Target, UPF0319 protein VF_1616 from Aliivibrio fischeri: AIQLTVPDEVELILVDNQEVKLESSFFSTTSTLDLENGKHQIVFRYNPVFKQGKDNIIVSSDIIVSTFSAEDKEISFKFPTYNSPEKAKAFNRDLNWELIDKNNNSIPFAQSQLIYNGMQVGRNIQFEVAKFNTTEHPAAFKEGMVTVTHKEIKNEQGDNTAEQMLHYWYEKADQATKERFLKSITNK

Starting design, a 90-residue minibinder: DNLERIIRDLIAEEKLSILENKVKKLVKEIEEEKDEKKRVKLIFELRKTVEEHREVAKNSSVDALKRTLKLVKLLRRYESKVPEEYLLNN

Structure prediction before any mutation:
Amino acid sequence: AIQLTVPDEVELILVDNQEVKLESSFFSTTSTLDLENGKHQIVFRYNPVFKQGKDNIIVSSDIIVSTFSAEDKEISFKFPTYNSPEKAKAFNRDLNWELIDKNNNSIPFAQSQLIYNGMQVGRNIQFEVAKFNTTEHPAAFKEGMVTVTHKEIKNEQGDNTAEQMLHYWYEKADQATKERFLKSITNK
Amino acid sequence: DNLERIIRDLIAEEKLSILENKVKKLVKEIEEEKDEKKRVKLIFELRKTVEEHREVAKNSSVDALKRTLKLVKLLRRYESKVPEEYLLNN
């Protein structure tokens, strides 16, 4: 099994394209997540905290998608040391963090970032990651993909993403949810 | 001086604790609320409460702001579920 230690500054959002279960105490300082051996995708934001003059501030990164493989490892995050909020903003360009085992050895991974120019409130990161996972990017996670395929989508350019994601989520929904959804759009 | 700083820290800690208890109550209300419009209003109240916590913490210490970070991460999870038609900031 893999044991992933998640520090407070790491906002872990998705693992293997599923929402991370909230820890029972959202006031705890560090959390640990158990994963099966093999390939995993993590999706997170890095949120270092700084003192700037009389104020303290949080600097939040873009969303990072990372895919790695491991077997029977204790894994943690390693971030560069930033001595100012301004220098921490370079993280979005440099992306120079590591996954390390208990012996401080680096674990290889592929990564990308999700850039979103719209309003952060209501942003559907799971949808963005599902779309990202349909690409050929090395960090794309194919092991959780569902029915949205190139063959079933005749026009993938522009804003046809909504139709792709409707198929994706419908196939993942349980039978009761499917029945409620179909009822709502056909009769009422 | 040192006494004045200690008193300010105690006042800030009391304010942070009260706001954190309010967050706990709001989270419970959000989880129990079945009406989407009412739940969205509770999420916006949560946002307001977290921003109050941030204002107290940013003038207190880095450790206090790390407590705010936990609330921000929680808020973002609930805000991600707000449909676009309800988008209101504060």

The site spans a largely hydrophobic strand surface around target Val49 and Ile58, a polar patch around Glu11 and Arg45, and loops carrying Phe26, Phe27, Met119 and Val121. The binder meets it mainly through helix 3. All structures and outcomes here are computed, and none has been checked by experiment. Each step makes substitutions in the baseline, the best binder so far.

## Step 1: L65G+S80D

The L65G+S80D change seems to do nothing to predicted binding. Binder Leu65, in helix 3, rests against target Val49, Asn56, Ile57 and Ile58, and glycine gives up most of that packing. Further along the helix, Asp80 only grazes the target, as serine does. The pose shifts, and binder Arg54 replaces Lys58 in hydrogen bonding to target Asn56, which may offset the loss. The baseline stays.

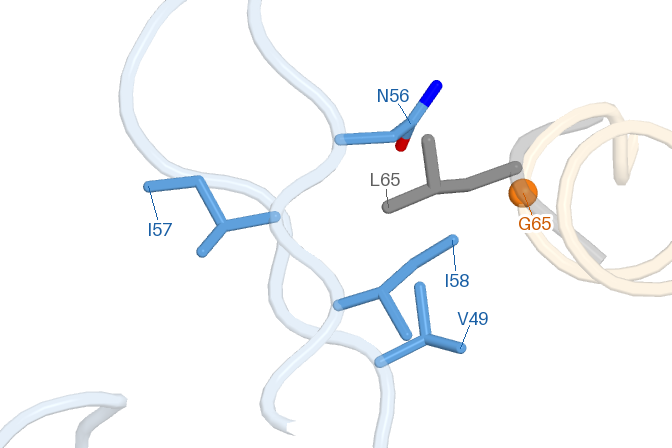
L65G beside target Val49, Asn56, Ile57 and Ile58, with the old side chain gray, the new orange and the target's residues blue. Each close-up shows one of several predicted models, with close polar atoms joined by dashes; the discussion ignores those that don't recur across predictions.

## Step 2: L65G+S80E

If you make L65G+S80E, predicted binding stays put. The leucine's packing is again lost and the pose shifts. Binder Glu80 reaches a salt bridge with target Arg45 but also approaches target Glu11, so attraction and repulsion may cancel. Neither substitution is kept.

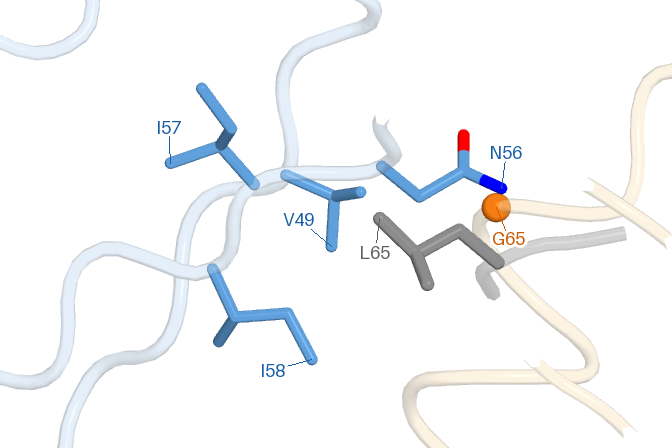
L65G with target Val49, Asn56, Ile57 and Ile58.

## Step 3: S80P+K81R

Engineered into the baseline, S80P+K81R loosens predicted binding. Binder Pro80 gains a backbone hydrogen bond with target Gly122, but Arg81 loses the lysine's salt bridge to target Glu19. Proline may also strain the end of helix 3. This step cannot separate the two effects, and the pair is dropped.

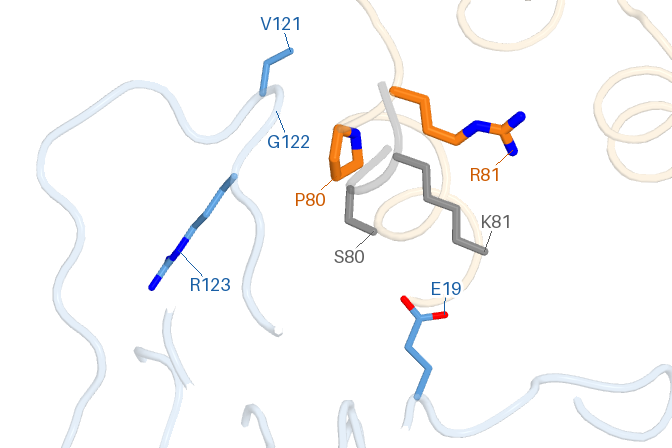
S80P+K81R with target Glu19, Val121, Gly122 and Arg123.

## Step 4: R77F

The R77F change seems to make no difference in the model. Binder Arg77, in helix 3, hydrogen bonds to the backbone of target Leu12 and Val20 and lies against Val20 and Leu22. Phenylalanine cannot make those bonds and leans on target Glu19 instead. A new salt bridge from binder Lys66 to target Glu9 may help compensate. Arg77 stays.

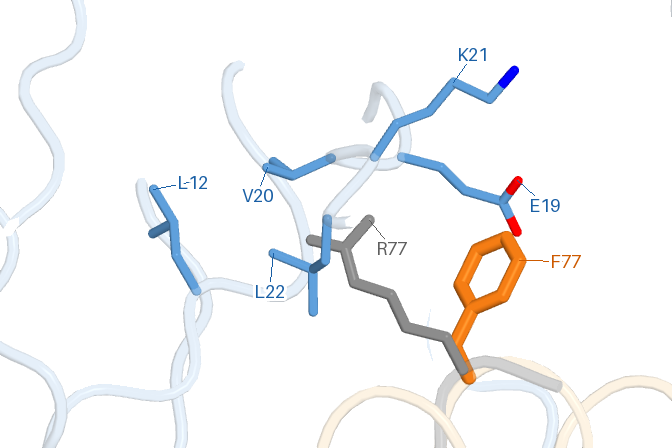
R77F with target Leu12, Glu19, Val20 and Leu22.

## Step 5: K70N+V82T

If you make K70N+V82T, predicted binding goes down. Binder Lys70, midway along helix 3, lies across target Phe27, Ser28 and Thr29 and bonds to that loop's backbone. The shorter asparagine keeps only the bond to Ser28. Binder loop position 82 just brushes target Gly122 as either valine or threonine. Binder Arg76 and Arg77 also lose some contact, so the cause may be distributed. Neither substitution is kept.

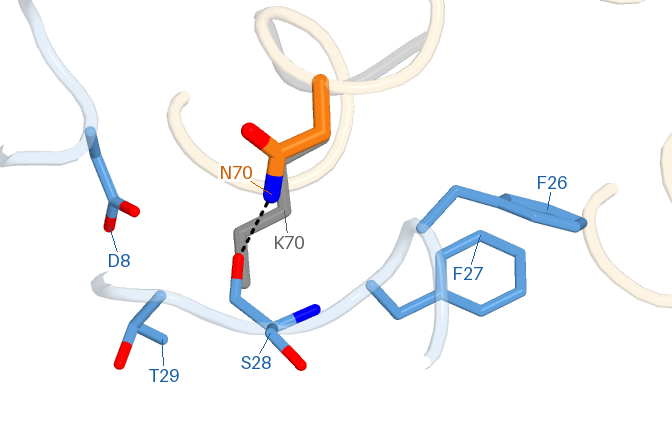
K70N with target Phe26, Phe27, Ser28 and Thr29.

## Step 6: K81R

Engineered into the baseline alone, K81R preserves predicted binding. The salt bridge to target Glu19 fades to a glancing contact, so it appears dispensable. That points to the proline, alone or in combination, as the problem in step 3. The baseline keeps Lys81.

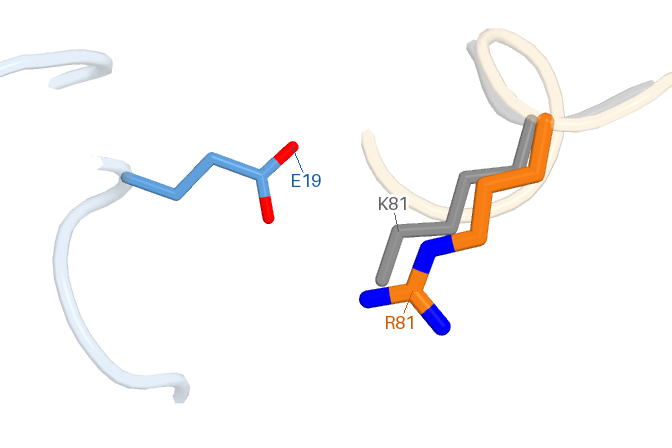
K81R with target Glu19.

## Step 7: R77V+E79I

The R77V+E79I change seems to hurt badly, leaving no reliably predicted complex. In the baseline, binder Arg77 bonds to the target backbone at Leu12 and Val20, while Glu79 sits against target Val121 and shares a backbone hydrogen bond with Gly122. Since position 77 tolerates phenylalanine, losing arginine is probably not the whole explanation. Two beta-branched residues close together may destabilize helix 3. Both are discarded.

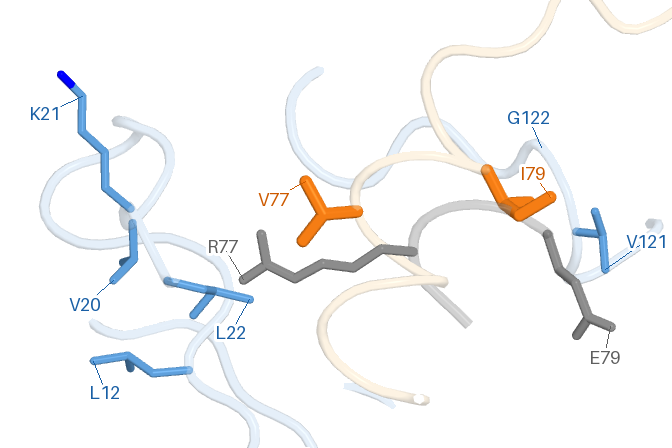
R77V+E79I with target Leu12, Val20, Leu22, Val121 and Gly122.

## Step 8: S61T+K70G

If you make S61T+K70G, predicted binding goes up. Binder Gly70 gives up the lysine's hold on the target's Phe27 loop and only skims Phe26. In the binder loop before helix 3, Thr61 gains a backbone hydrogen bond to target Asn56, as do nearby binder Ala57 and Ser60. The binder may be settling closer to that strand, though neither substitution can be credited alone. The pair enters the baseline.

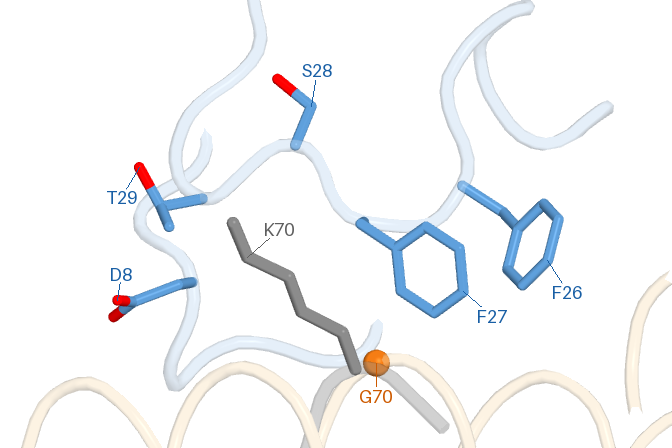
K70G with target Phe26, Phe27, Ser28 and Thr29.

## Step 9: K58L+L69S

Engineered into the new baseline, K58L+L69S greatly loosens predicted binding, and the binder's placement becomes uncertain. Binder Lys58, in helix 2, contacts target Asp55 and makes backbone hydrogen bonds with Asn56. Binder Leu69, in helix 3, covers target Glu9, Asn47 and Ile58. A small polar serine probably cannot supply that cover, but either substitution could be responsible. Both are dropped.

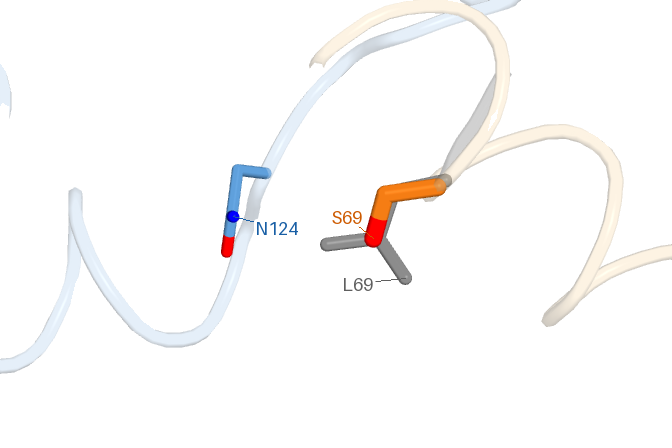
L69S with target Asn124, the old binder laid onto the new pose.

## Step 10: L65I

The L65I change seems to help predicted binding. Binder Ile65 still meets target Val49, Asn56 and Ile58, though no longer Ile57, and binder Thr68 now also reaches Ile58. The branched side chain may fit this hydrophobic surface in a way that brings the next helical turn closer. Ile65 is carried forward.

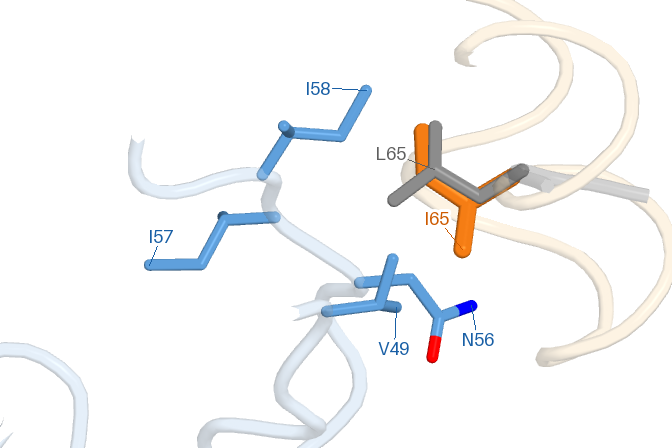
L65I with target Val49, Asn56, Ile57 and Ile58.

## Step 11: V62L+G70K

If you make V62L+G70K, predicted binding holds level. At the start of helix 3, binder Val62 hardly reaches the target, whereas leucine extends to target Phe50. Restored Lys70 regains target Phe27 and Ser28, while binder Lys66 loses a salt bridge to target Asp8. Gains and losses may balance, and the baseline is unchanged.

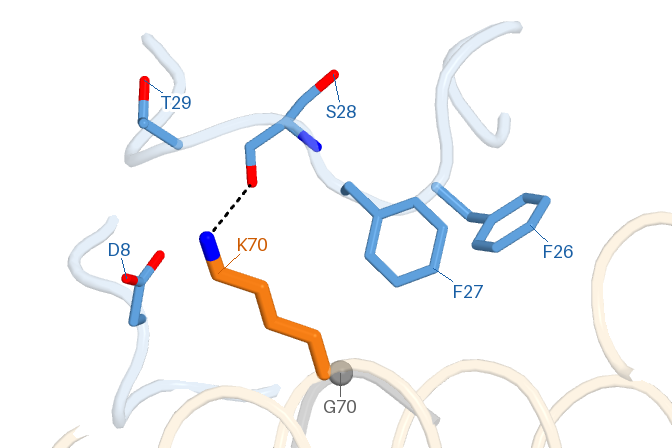
G70K with target Asp8, Phe26, Phe27 and Ser28.

## Step 12: R76L+K81Y

Engineered into the baseline, R76L+K81Y sharply weakens predicted binding, with no dependable pose. Binder Arg76, in helix 3, forms a salt bridge with target Glu11, hydrogen bonds to Asn47 and Ser60, and lies against Arg45 despite their like charges. Leucine cannot reproduce this polar network. Tyrosine removes the charge facing target Glu19, but that bridge looks dispensable in step 6, making Arg76 the likelier loss. Neither is kept.

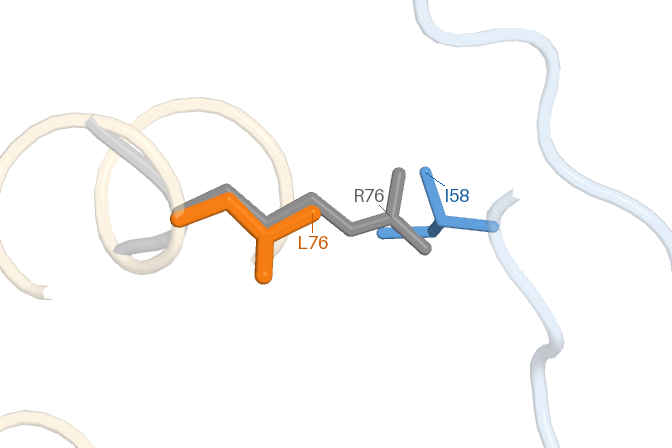
R76L with target Ile58, the old binder laid onto the new pose.

## Step 13: T61S+V62L

The T61S+V62L change seems to help slightly in the model. Binder Leu62 reaches target Phe50 and Lys51, beyond the valine's range, and binder Ile65 adds contact with target Ile57. This packing may just outweigh the backbone bonds to target Asn56 lost from binder positions 60 and 61. The pair joins the baseline, so the threonine from step 8 is not essential.

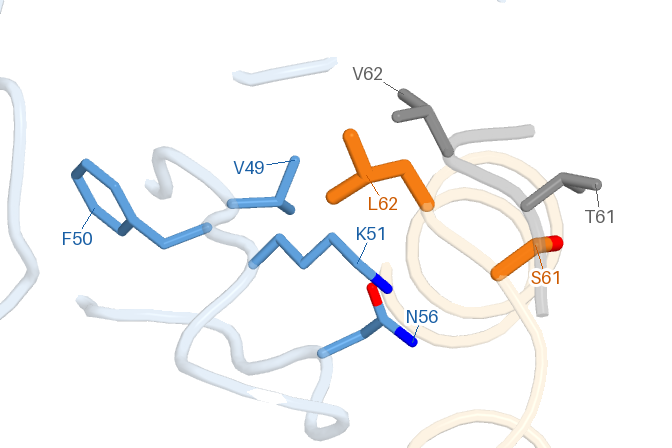
T61S+V62L with target Val49, Phe50, Lys51 and Asn56.

## Step 14: S80N

If you make S80N, predicted binding stays about the same. Like serine, binder Asn80 only skirts the target loop around Gly122 and Arg123. Contacts gained elsewhere, including binder Leu74 against target Leu22, bring no clear benefit. Ser80 stays.

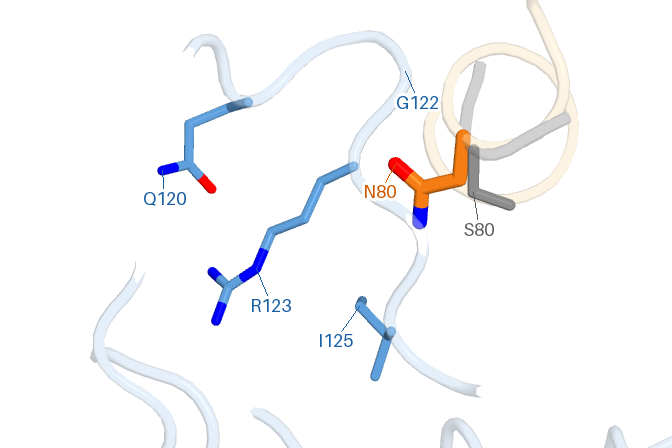
S80N with target Gln120, Gly122, Arg123 and Ile125.

## Step 15: K73N

Engineered into the baseline, K73N loosens predicted binding severely, and no trustworthy pose remains. Binder Lys73, in helix 3, stretches along target Glu11 and hydrogen bonds to the backbone of Asp8. Asparagine probably lacks both the reach and the positive charge that suit this acidic stretch. Lys73 is retained.

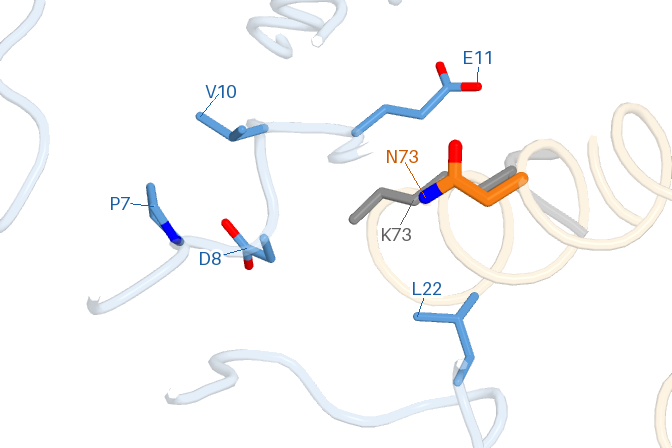
K73N with target Asp8, Val10, Glu11 and Leu22.

## The resulting design

The best design carries V62L+L65I+K70G and is predicted to bind far better than the start, with a confidently modelled interface: DNLERIIRDLIAEEKLSILENKVKKLVKEIEEEKDEKKRVKLIFELRKTVEEHREVAKNSSLDAIKRTLGLVKLLRRYESKVPEEYLLNN

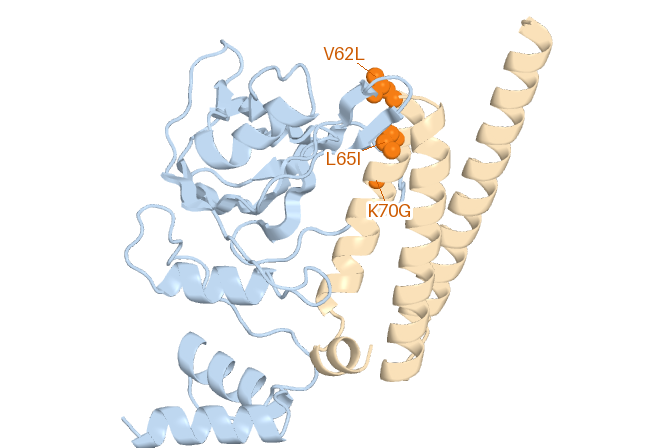
The final complex, with the target pale blue, the binder pale orange and side chains that differ from the start as orange spheres.

## What the target wants

The predictions favor aliphatic binder side chains over the target strands from Val49 to Ile58: leucine at 62 and 69 and isoleucine at 65, with the binder backbone near 58 bonding to target Asn56. Isoleucine's advantage is seen in isolation, although position 65 also tolerates glycine in a shifted pose. Facing target Asp8 and Glu11, they favor long, positive side chains, most clearly Lys73 and probably Arg76.

Binder Leu74 and Leu87 cover the target's hydrophobic loops, though neither is tested. Position 70 needs no side chain, 77 accepts arginine or phenylalanine, 80 takes several polar residues, and 81 accepts lysine or arginine. The predictions argue against asparagine at 73 and, on evidence from paired substitutions only, against serine at 69, leucine at 76, proline at 80 and beta-branched residues at both 77 and 79.